The target is the bacterial protein FlgN.

Target sequence: MEASTLLDAHVQAKRIYNLLNEVMDVSRQMAEAMDRNDQVAIQMLVSMREEPIHKLRQARRVLKEQREALEPETARRLTQLLNGEEAETEAEAPLAAQVGANRRLLAQILELDQVLNRKMTREKSVYK

Starting nanobody, numbered sequentially along the chain: QVQLVESGGGLVQAGGSLRLSCAVSGRTSLIEYMGWFRQAPGKEREFVAGIDLSDGSTYVADSAKGRFTISRDNAKNSVYLQMDSLKPEDTALYYCAASWMPWGPDDPNERTYAYWGQGTQVTVSS

A model of the two together, with the target as the first chain:
Amino acid sequence: MEASTLLDAHVQAKRIYNLLNEVMDVSRQMAEAMDRNDQVAIQMLVSMREEPIHKLRQARRVLKEQREALEPETARRLTQLLNGEEAETEAEAPLAAQVGANRRLLAQILELDQVLNRKMTREKSVYK
Amino acid sequence: QVQLVESGGGLVQAGGSLRLSCAVSGRTSLIEYMGWFRQAPGKEREFVAGIDLSDGSTYVADSAKGRFTISRDNAKNSVYLQMDSLKPEDTALYYCAASWMPWGPDDPNERTYAYWGQGTQVTVSS
């Protein structure tokens, strides 16, 4: 696989990592606001979380377009790496490491989001 | 909160067809793509088909290519799995799943899906 292909994917993977950190930061603040029943802060933070999620969609689209422009076998290998497959070469290792970090952070965000969904459902029930 | 409700399962003869539906409610603006998974008795849950809600692109697992089609109706907040040329090995509990995180391409790993329905049974008799 060309070094430039791996580098372009790594740039997007790092951007995704930074955006996932933004989502995590806002999500933690949402949990804290819910624990103190600060409805104004909750509404503001829900709105603030939408922007990094939108930017994640854009970064994912760039990766999708990159894969669609590649030869089928190269696109298949890049998809495997982006899905968390282990590196087979030293050239692949930086991307594989970044994807691994992204997937671990995503798992933490999804766990927290399930907590947030339960809290938001309970709060709406109380006020209805 | 996102709730997913499957319907359309049932008993059908080999060679027949079924259409599964997944109704999505709640905070739907968070959902980026949806998928169908299935689990046969004694087997691991496996990916069947997925759809990217942002651009409508689809992916179907090799075991179902040419037989199953995933589609959506944004007006009804629903995703469908059209199953044609059904075989006894398609017998399984079928789950609808959704992800709000637009991360990873066509990821068959169920861990990337945050929301799951309770499943609808499909039984294909020989």
């Amino acid at each position: 696989m060309e070094a430039s292909t791996l580098l372009d994917a790594h740039v997007q993977a790092k951007r995704i990592y930074n955006l996932l950190n933004e989502v995590m930061d806002v999500s933690r603040q949402m949990a804290e606001a819910m624990d103190r029943n600060d409805q104004v802060a909750i509404q503001m933070l829900v709105s603030m979380r939408e922007e990094p999620i939108h930017k994640l969609r854009q970064a994912r689209r760039v990766l999708k377009e990159q894969r669609e422009a590649l030869e089928p076998e190269t696109a298949r290998r890049l998809t495997q790496l982006l899905n968390g497959e282990e590196a087979e070469t030293e050239a692949e290792a930086p991307l594989a490491a970044q994807v691994g970090a992204n997937r671990r952070l995503l798992a933490q965000i999804l766990e927290l989001d399930q907590v947030l969904n339960r809290k938001m459902t309970r709060e709406k029930s109380v006020y209805k | 909160q996102v709730q997913l409700v499957e319907s359309g399962g049932g008993l059908v003869q080999a060679g027949g067809s079924l259409r599964l539906s997944c109704a999505v409610s709640g905070r739907t603006s968070l959902i980026e793509y949806m998928g169908w998974f299935r689990q046969a008795p004694g087997k691991e849950r496996e990916f069947v088909a997925g759809i990217d809600l942002s651009d409508g692109s689809t992916y179907v697992a090799d075991s179902a290519k040419g037989r199953f089609t995933i589609s959506r109706d944004n007006a009804k907040n629903s995703v469908y799995l059209q199953m044609d040329s059904l075989k006894p090995e398609d017998t399984a509990l079928y789950y609808c799943a959704a992800s709000w995180m637009p991360w990873g391409p066509d990821d068959p790993n169920e861990r990337t899906y945050a929301y799951w329905g309770q499943g609808t049974q499909v039984t294909v008799s020989s």

All structures and binding effects described here are computed, not measured.

What does E32S/D52P/S54G/Y115R do to the starting nanobody?

Prediction: It is expected to hurt, so the starting design remains the reference, the best so far. There, binder E32 forms a salt bridge with target R57, D52 pairs with target R60 and K64, and Y115 hydrogen-bonds to target D113. The variant cannot be placed reliably, but stripping acids from a basic patch is a plausible cost.

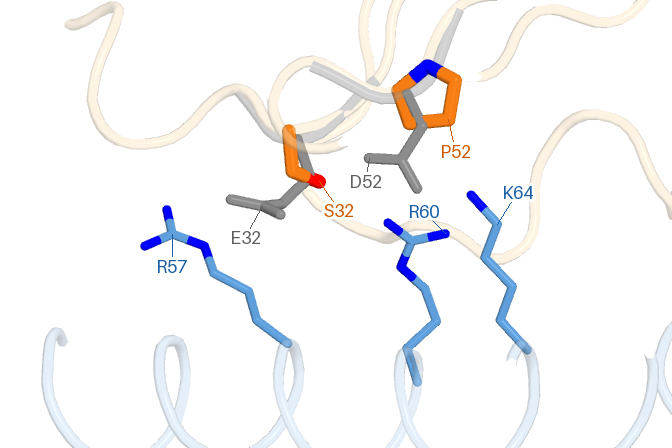
E32S and D52P, overlaid on the reference pose near target R57, R60 and K64, with old side chains gray, new ones orange and target residues blue. Here and below, any dashes link polar atoms that lie close in one sampled model; the discussion ignores those that don't recur across predictions.

What happens with P102Y, in CDR3?

Prediction: Computed binding hardly moves, and the substitution is not kept. Tyrosine rests against target R60 as proline does, but loses the backbone hydrogen bond to it. The larger ring may compensate.

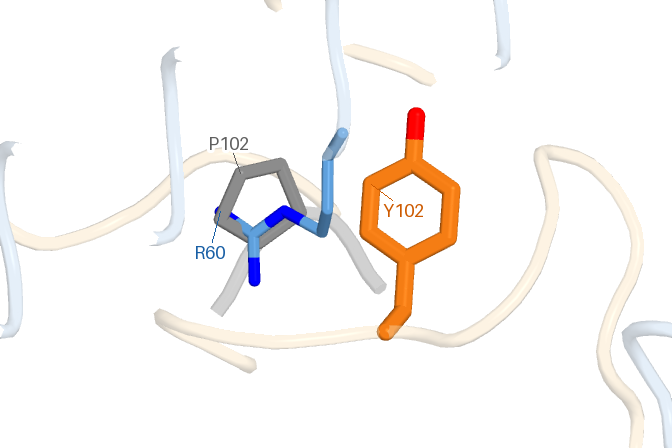
P102Y beside target R60, with the old binder overlaid on the new pose.

How does S29N/M101L/N109I/Y115L fare?

Prediction: This variant is predicted to impair binding and is dropped. In the reference, binder S29 hydrogen-bonds through the backbone to target R57, M101 lies against target L20, L56 and L106, and Y115 meets target D113 and N117. Binder N109 has no steady partner. Without a trustworthy model of the new complex, the cause stays open.

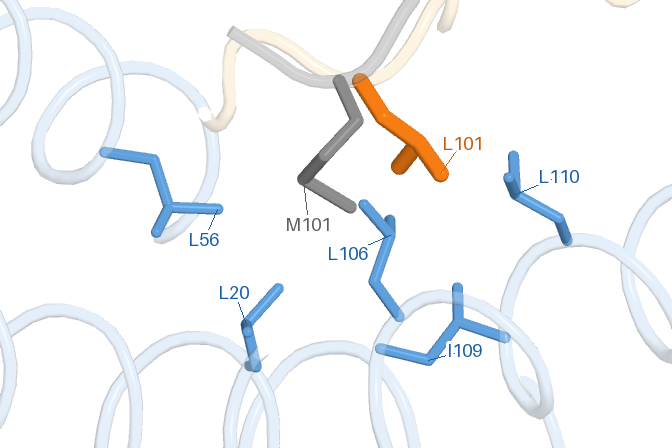
M101L among target L20, L56, L106, I109 and L110.

And E32Y/D55E/W103Q/Y115L?

Prediction: Computed binding goes down, so the reference stands. Binder W103 normally lies against target I16, N102, R103 and L106, while E32 and D55 pair with target R57 and K64, respectively. The variant's placement is uncertain, though losing a broad aromatic surface and an acid could both matter.

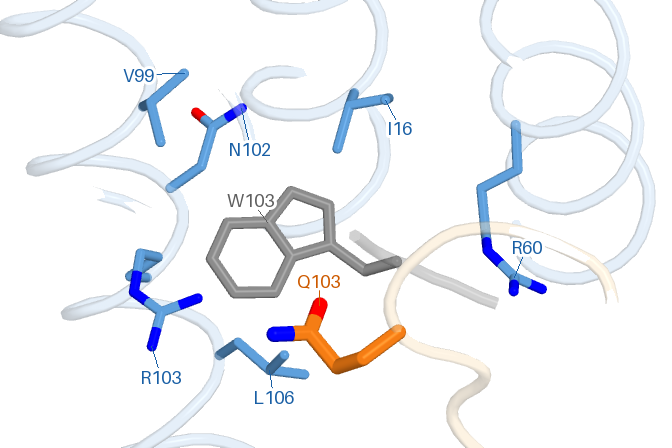
W103Q with target I16, R60, V99, N102, R103 and L106.

What is the effect of P105H?

Prediction: It is predicted to be harmless but no real gain, and is left behind. Proline contacts target R67 and T79, whereas histidine leans on target K64, apparently an even trade.

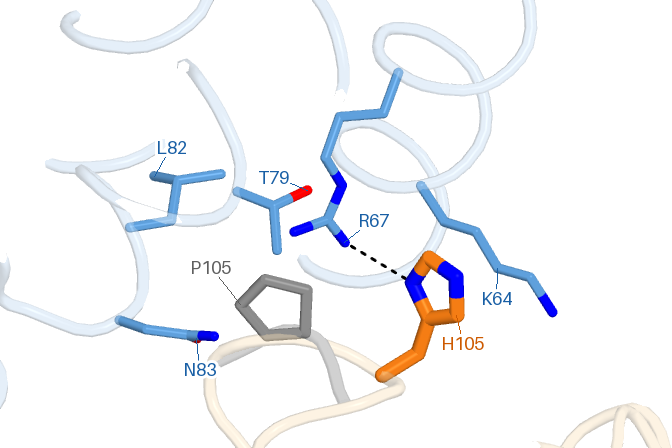
P105H near target K64, R67, T79, L82 and N83.

What comes of E32D, in CDR1?

Prediction: This substitution is predicted to improve binding and enters the reference. Either acid sits against target R57 and forms a salt bridge with it, so the contacts do not explain the gain. Aspartate, being shorter, may give up less freedom in holding its charge there.

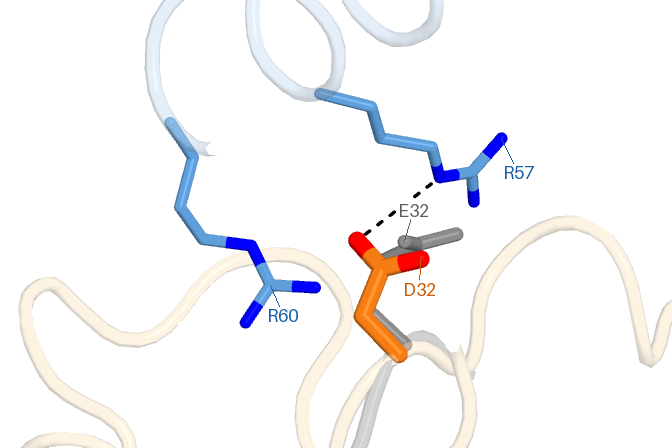
E32D beside target R57 and R60.

How does L30I compare with this reference?

Prediction: It is expected to be neutral, and L30 stays. Leucine only grazes the target, while isoleucine contacts target E50 and makes a backbone hydrogen bond with R57. Binder D32 also gains a salt bridge to target R60. Extra contacts evidently need not raise predicted affinity.

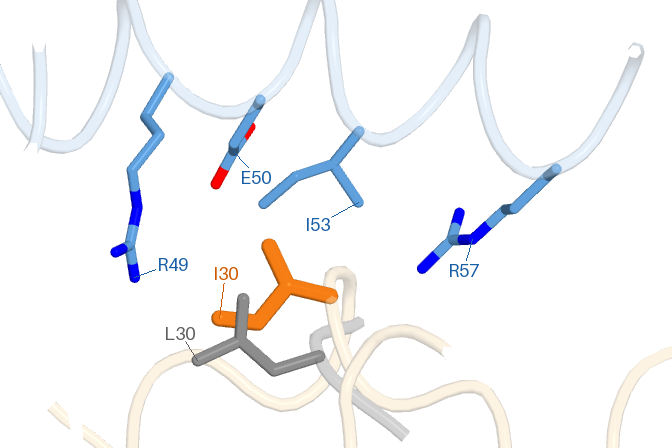
L30I with target R49, E50, I53 and R57.

What about S57W/W100Y/D106F?

Prediction: The combination is predicted to be harmful and is set aside. Binder W100 covers a hydrophobic target patch that includes V23, I53, L56, L106 and L110, while binder S57 and D106 sit at the fringe. No dependable arrangement emerges for the variant. Tyrosine may suit the patch poorly, or the other new rings may crowd the rim.

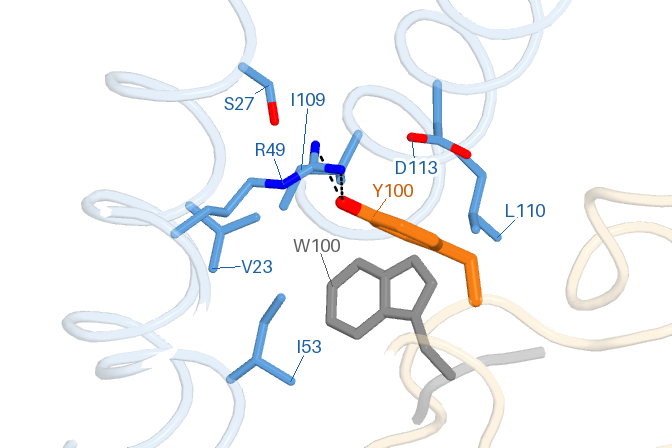
W100Y with target V23, S27, R49, I53, I109, L110 and D113.

What follows from S29T/L30Y/G104R?

Prediction: These substitutions are expected to hurt and are not adopted. In the reference, binder S29 has its backbone hydrogen bond with target R57, L30 skims the same helix, and G104 brushes target N83. The new contacts cannot be assigned with confidence. Added bulk, or positive charge near a basic surface, might be responsible.

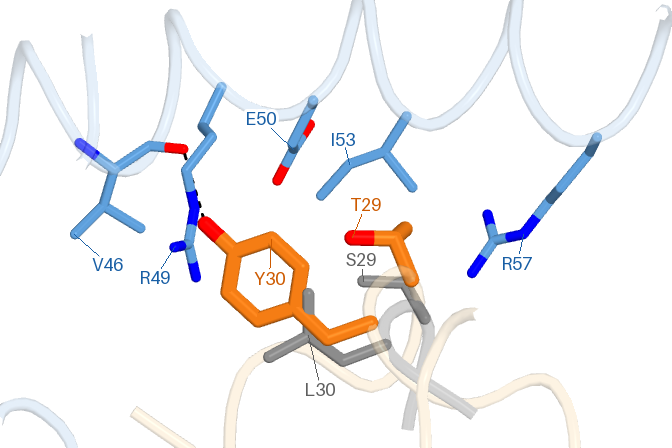
L30Y and S29T near target V46, R49, E50, I53 and R57.

What does D107N/T112N do in CDR3?

Prediction: Computed binding goes up, making this variant the reference. Binder position 107 gives up a salt bridge with target R103 and now hydrogen-bonds to target N83. Binder N112 hydrogen-bonds to that arginine, which threonine hardly reached. The nanobody shifts, and its N-terminus loses contacts with target N117 and M120. Amides, which both donate and accept hydrogen bonds, may suit this polar edge, though neither substitution is tested alone.

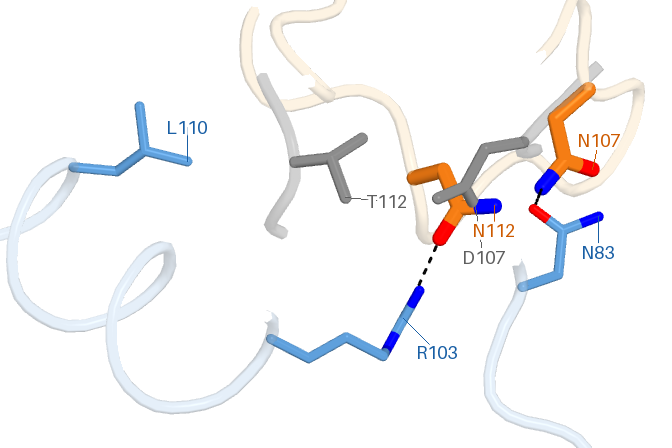
D107N and T112N with target N83, R103 and L110.

How does the nanobody respond to L30D/S54F/M101L/A114P?

Prediction: Computed binding falls sharply, and the variant is discarded. Binder D30 loses leucine's contacts with target I53 and D113 and lies near target E50, where like charges may repel. L101 trades a backbone hydrogen bond with target R60 for contact with target L106, and binder D52 loses its bridge to target K64. Placing F54 against target R57 and R61, and P114 against target L110, apparently cannot compensate.

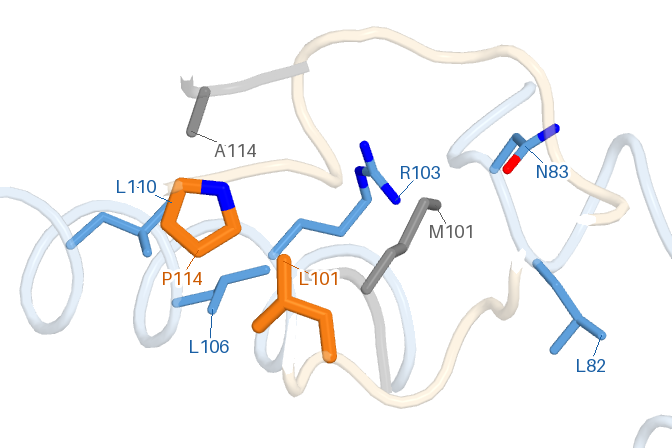
M101L and A114P with target L82, N83, R103, L106 and L110.

Where does D32E/W100T/M101W lead?

Prediction: It is predicted to impair binding, leaving the reference unchanged. Binder E32 keeps the bridge to target R57 but no longer rests on R60. T100 reaches only target L106 and L110, while W101 takes up target I53 and L56. Binder W103 loses its hold on target I16 and L82, so moving the bulk along the loop may unsettle its neighbors.

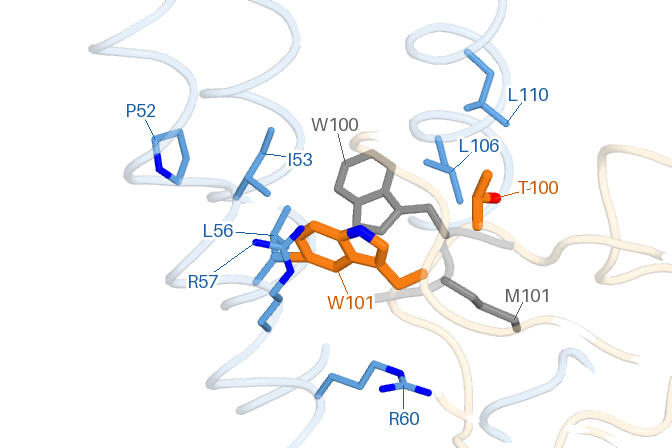
W100T and M101W with target P52, I53, L56, R57, R60, L106 and L110.

What is the result of S54D/M101L/G104N?

Prediction: The set is predicted to be helpful and is carried forward. Binder D54 forms a salt bridge with target R61, where serine offered little. N104 exchanges glycine's backbone hydrogen bond with target R60 for packing against target L82 and a hydrogen bond to N83. Binder D106 also pairs with target R67. L101 makes only glancing contact and appears in rejected variants too, so the new polar interactions seem the likelier explanation.

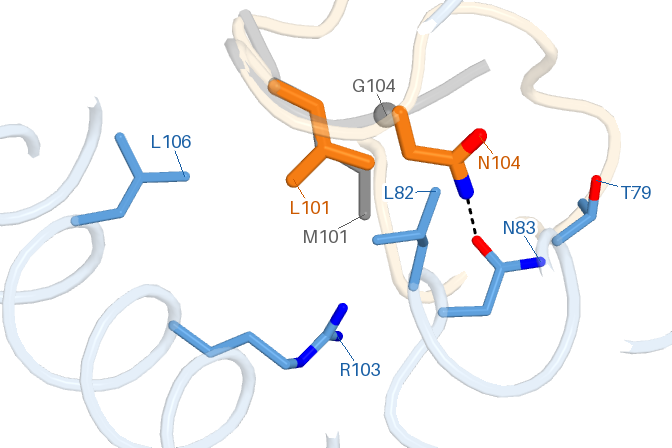
M101L and G104N with target T79, L82, N83, R103 and L106.

How does Y33I/W100V/P102G/A114D turn out?

Prediction: Together they are expected to help, and the variant becomes the reference. The nanobody repositions, with V100 on target L106 and L110 in place of tryptophan's wider reach to target L20, V23 and L56. G102 loses proline's contact with target L56 but gains a backbone hydrogen bond with R60. D114 settles against target L110, and binder position 33 remains peripheral. A smaller, more flexible stretch of loop may seat better, but no single substitution can be credited.

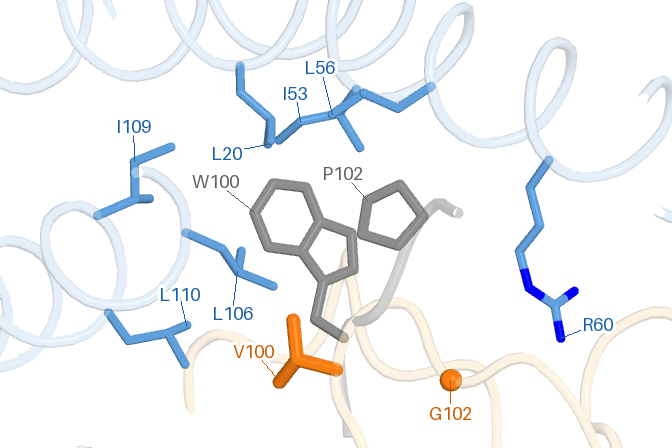
W100V and P102G with target L20, I53, L56, R60, L106, I109 and L110.

What changes with D52T/D55W/V100Y?

Prediction: It is predicted to impair binding severely and is rejected. Binder T52 loses the salt bridges to target R60 and K64, and W55 lies across target R60, R61 and K64 without aspartate's charge pairing. Y100 leaves target L106, keeps L110 and hydrogen-bonds to D113. As the nanobody shifts, its D54 switches from target R61 to R60. Lost negative charge in CDR2 is a likely cause.

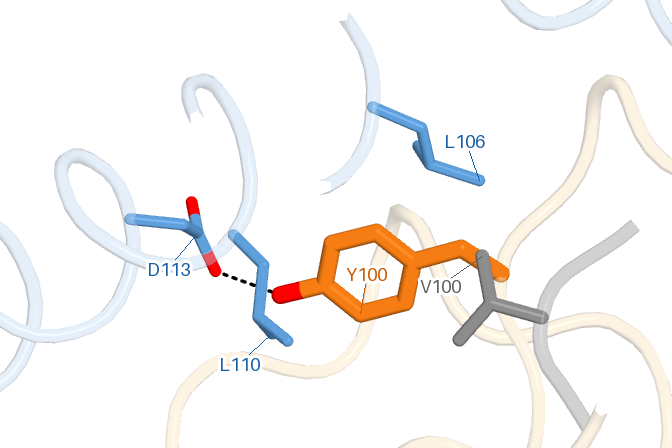
V100Y with target L106, L110 and D113.

Which design is best overall?

The nanobody carrying E32D/Y33I/S54D/W100V/M101L/P102G/G104N/D107N/T112N/A114D is predicted to bind far better than the start, with a confidently modelled interface.

Its sequence: QVQLVESGGGLVQAGGSLRLSCAVSGRTSLIDIMGWFRQAPGKEREFVAGIDLDDGSTYVADSAKGRFTISRDNAKNSVYLQMDSLKPEDTALYYCAASVLGWNPDNPNERNYDYWGQGTQVTVSS

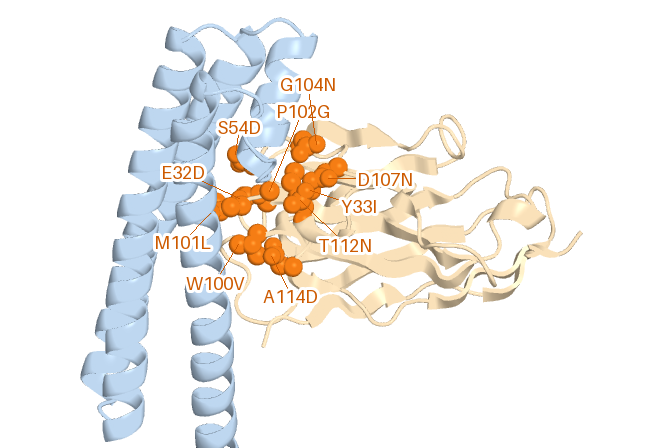
The whole final complex, with FlgN pale blue, the nanobody pale orange and side chains that differ from the start as orange spheres.

What does FlgN want from a binder?

The predictions favor aspartates at binder positions 32, 52, 54 and 55, facing the basic helix that bears target R57, R60, R61 and K64. Aspartate over glutamate at 32 is the only gain traced to a single substitution. Nearby, binder S29 and L30 cover target I53.

In CDR3, they favor aliphatic side chains at 100 and 101 against the patch around target L106 and L110, alongside glycine at 102 for a backbone hydrogen bond with target R60. Tryptophan at 103 spans target I16, R60, L63 and L82, and asparagines at 104 and 112 hydrogen-bond with target N83.

The predictions disfavor variants that remove the acids facing the basic helix, replace binder W103 or Y115, or put aspartate or tyrosine at 30 or tyrosine at 100. Each of these was tried only alongside other substitutions, so they are cautions rather than isolated effects.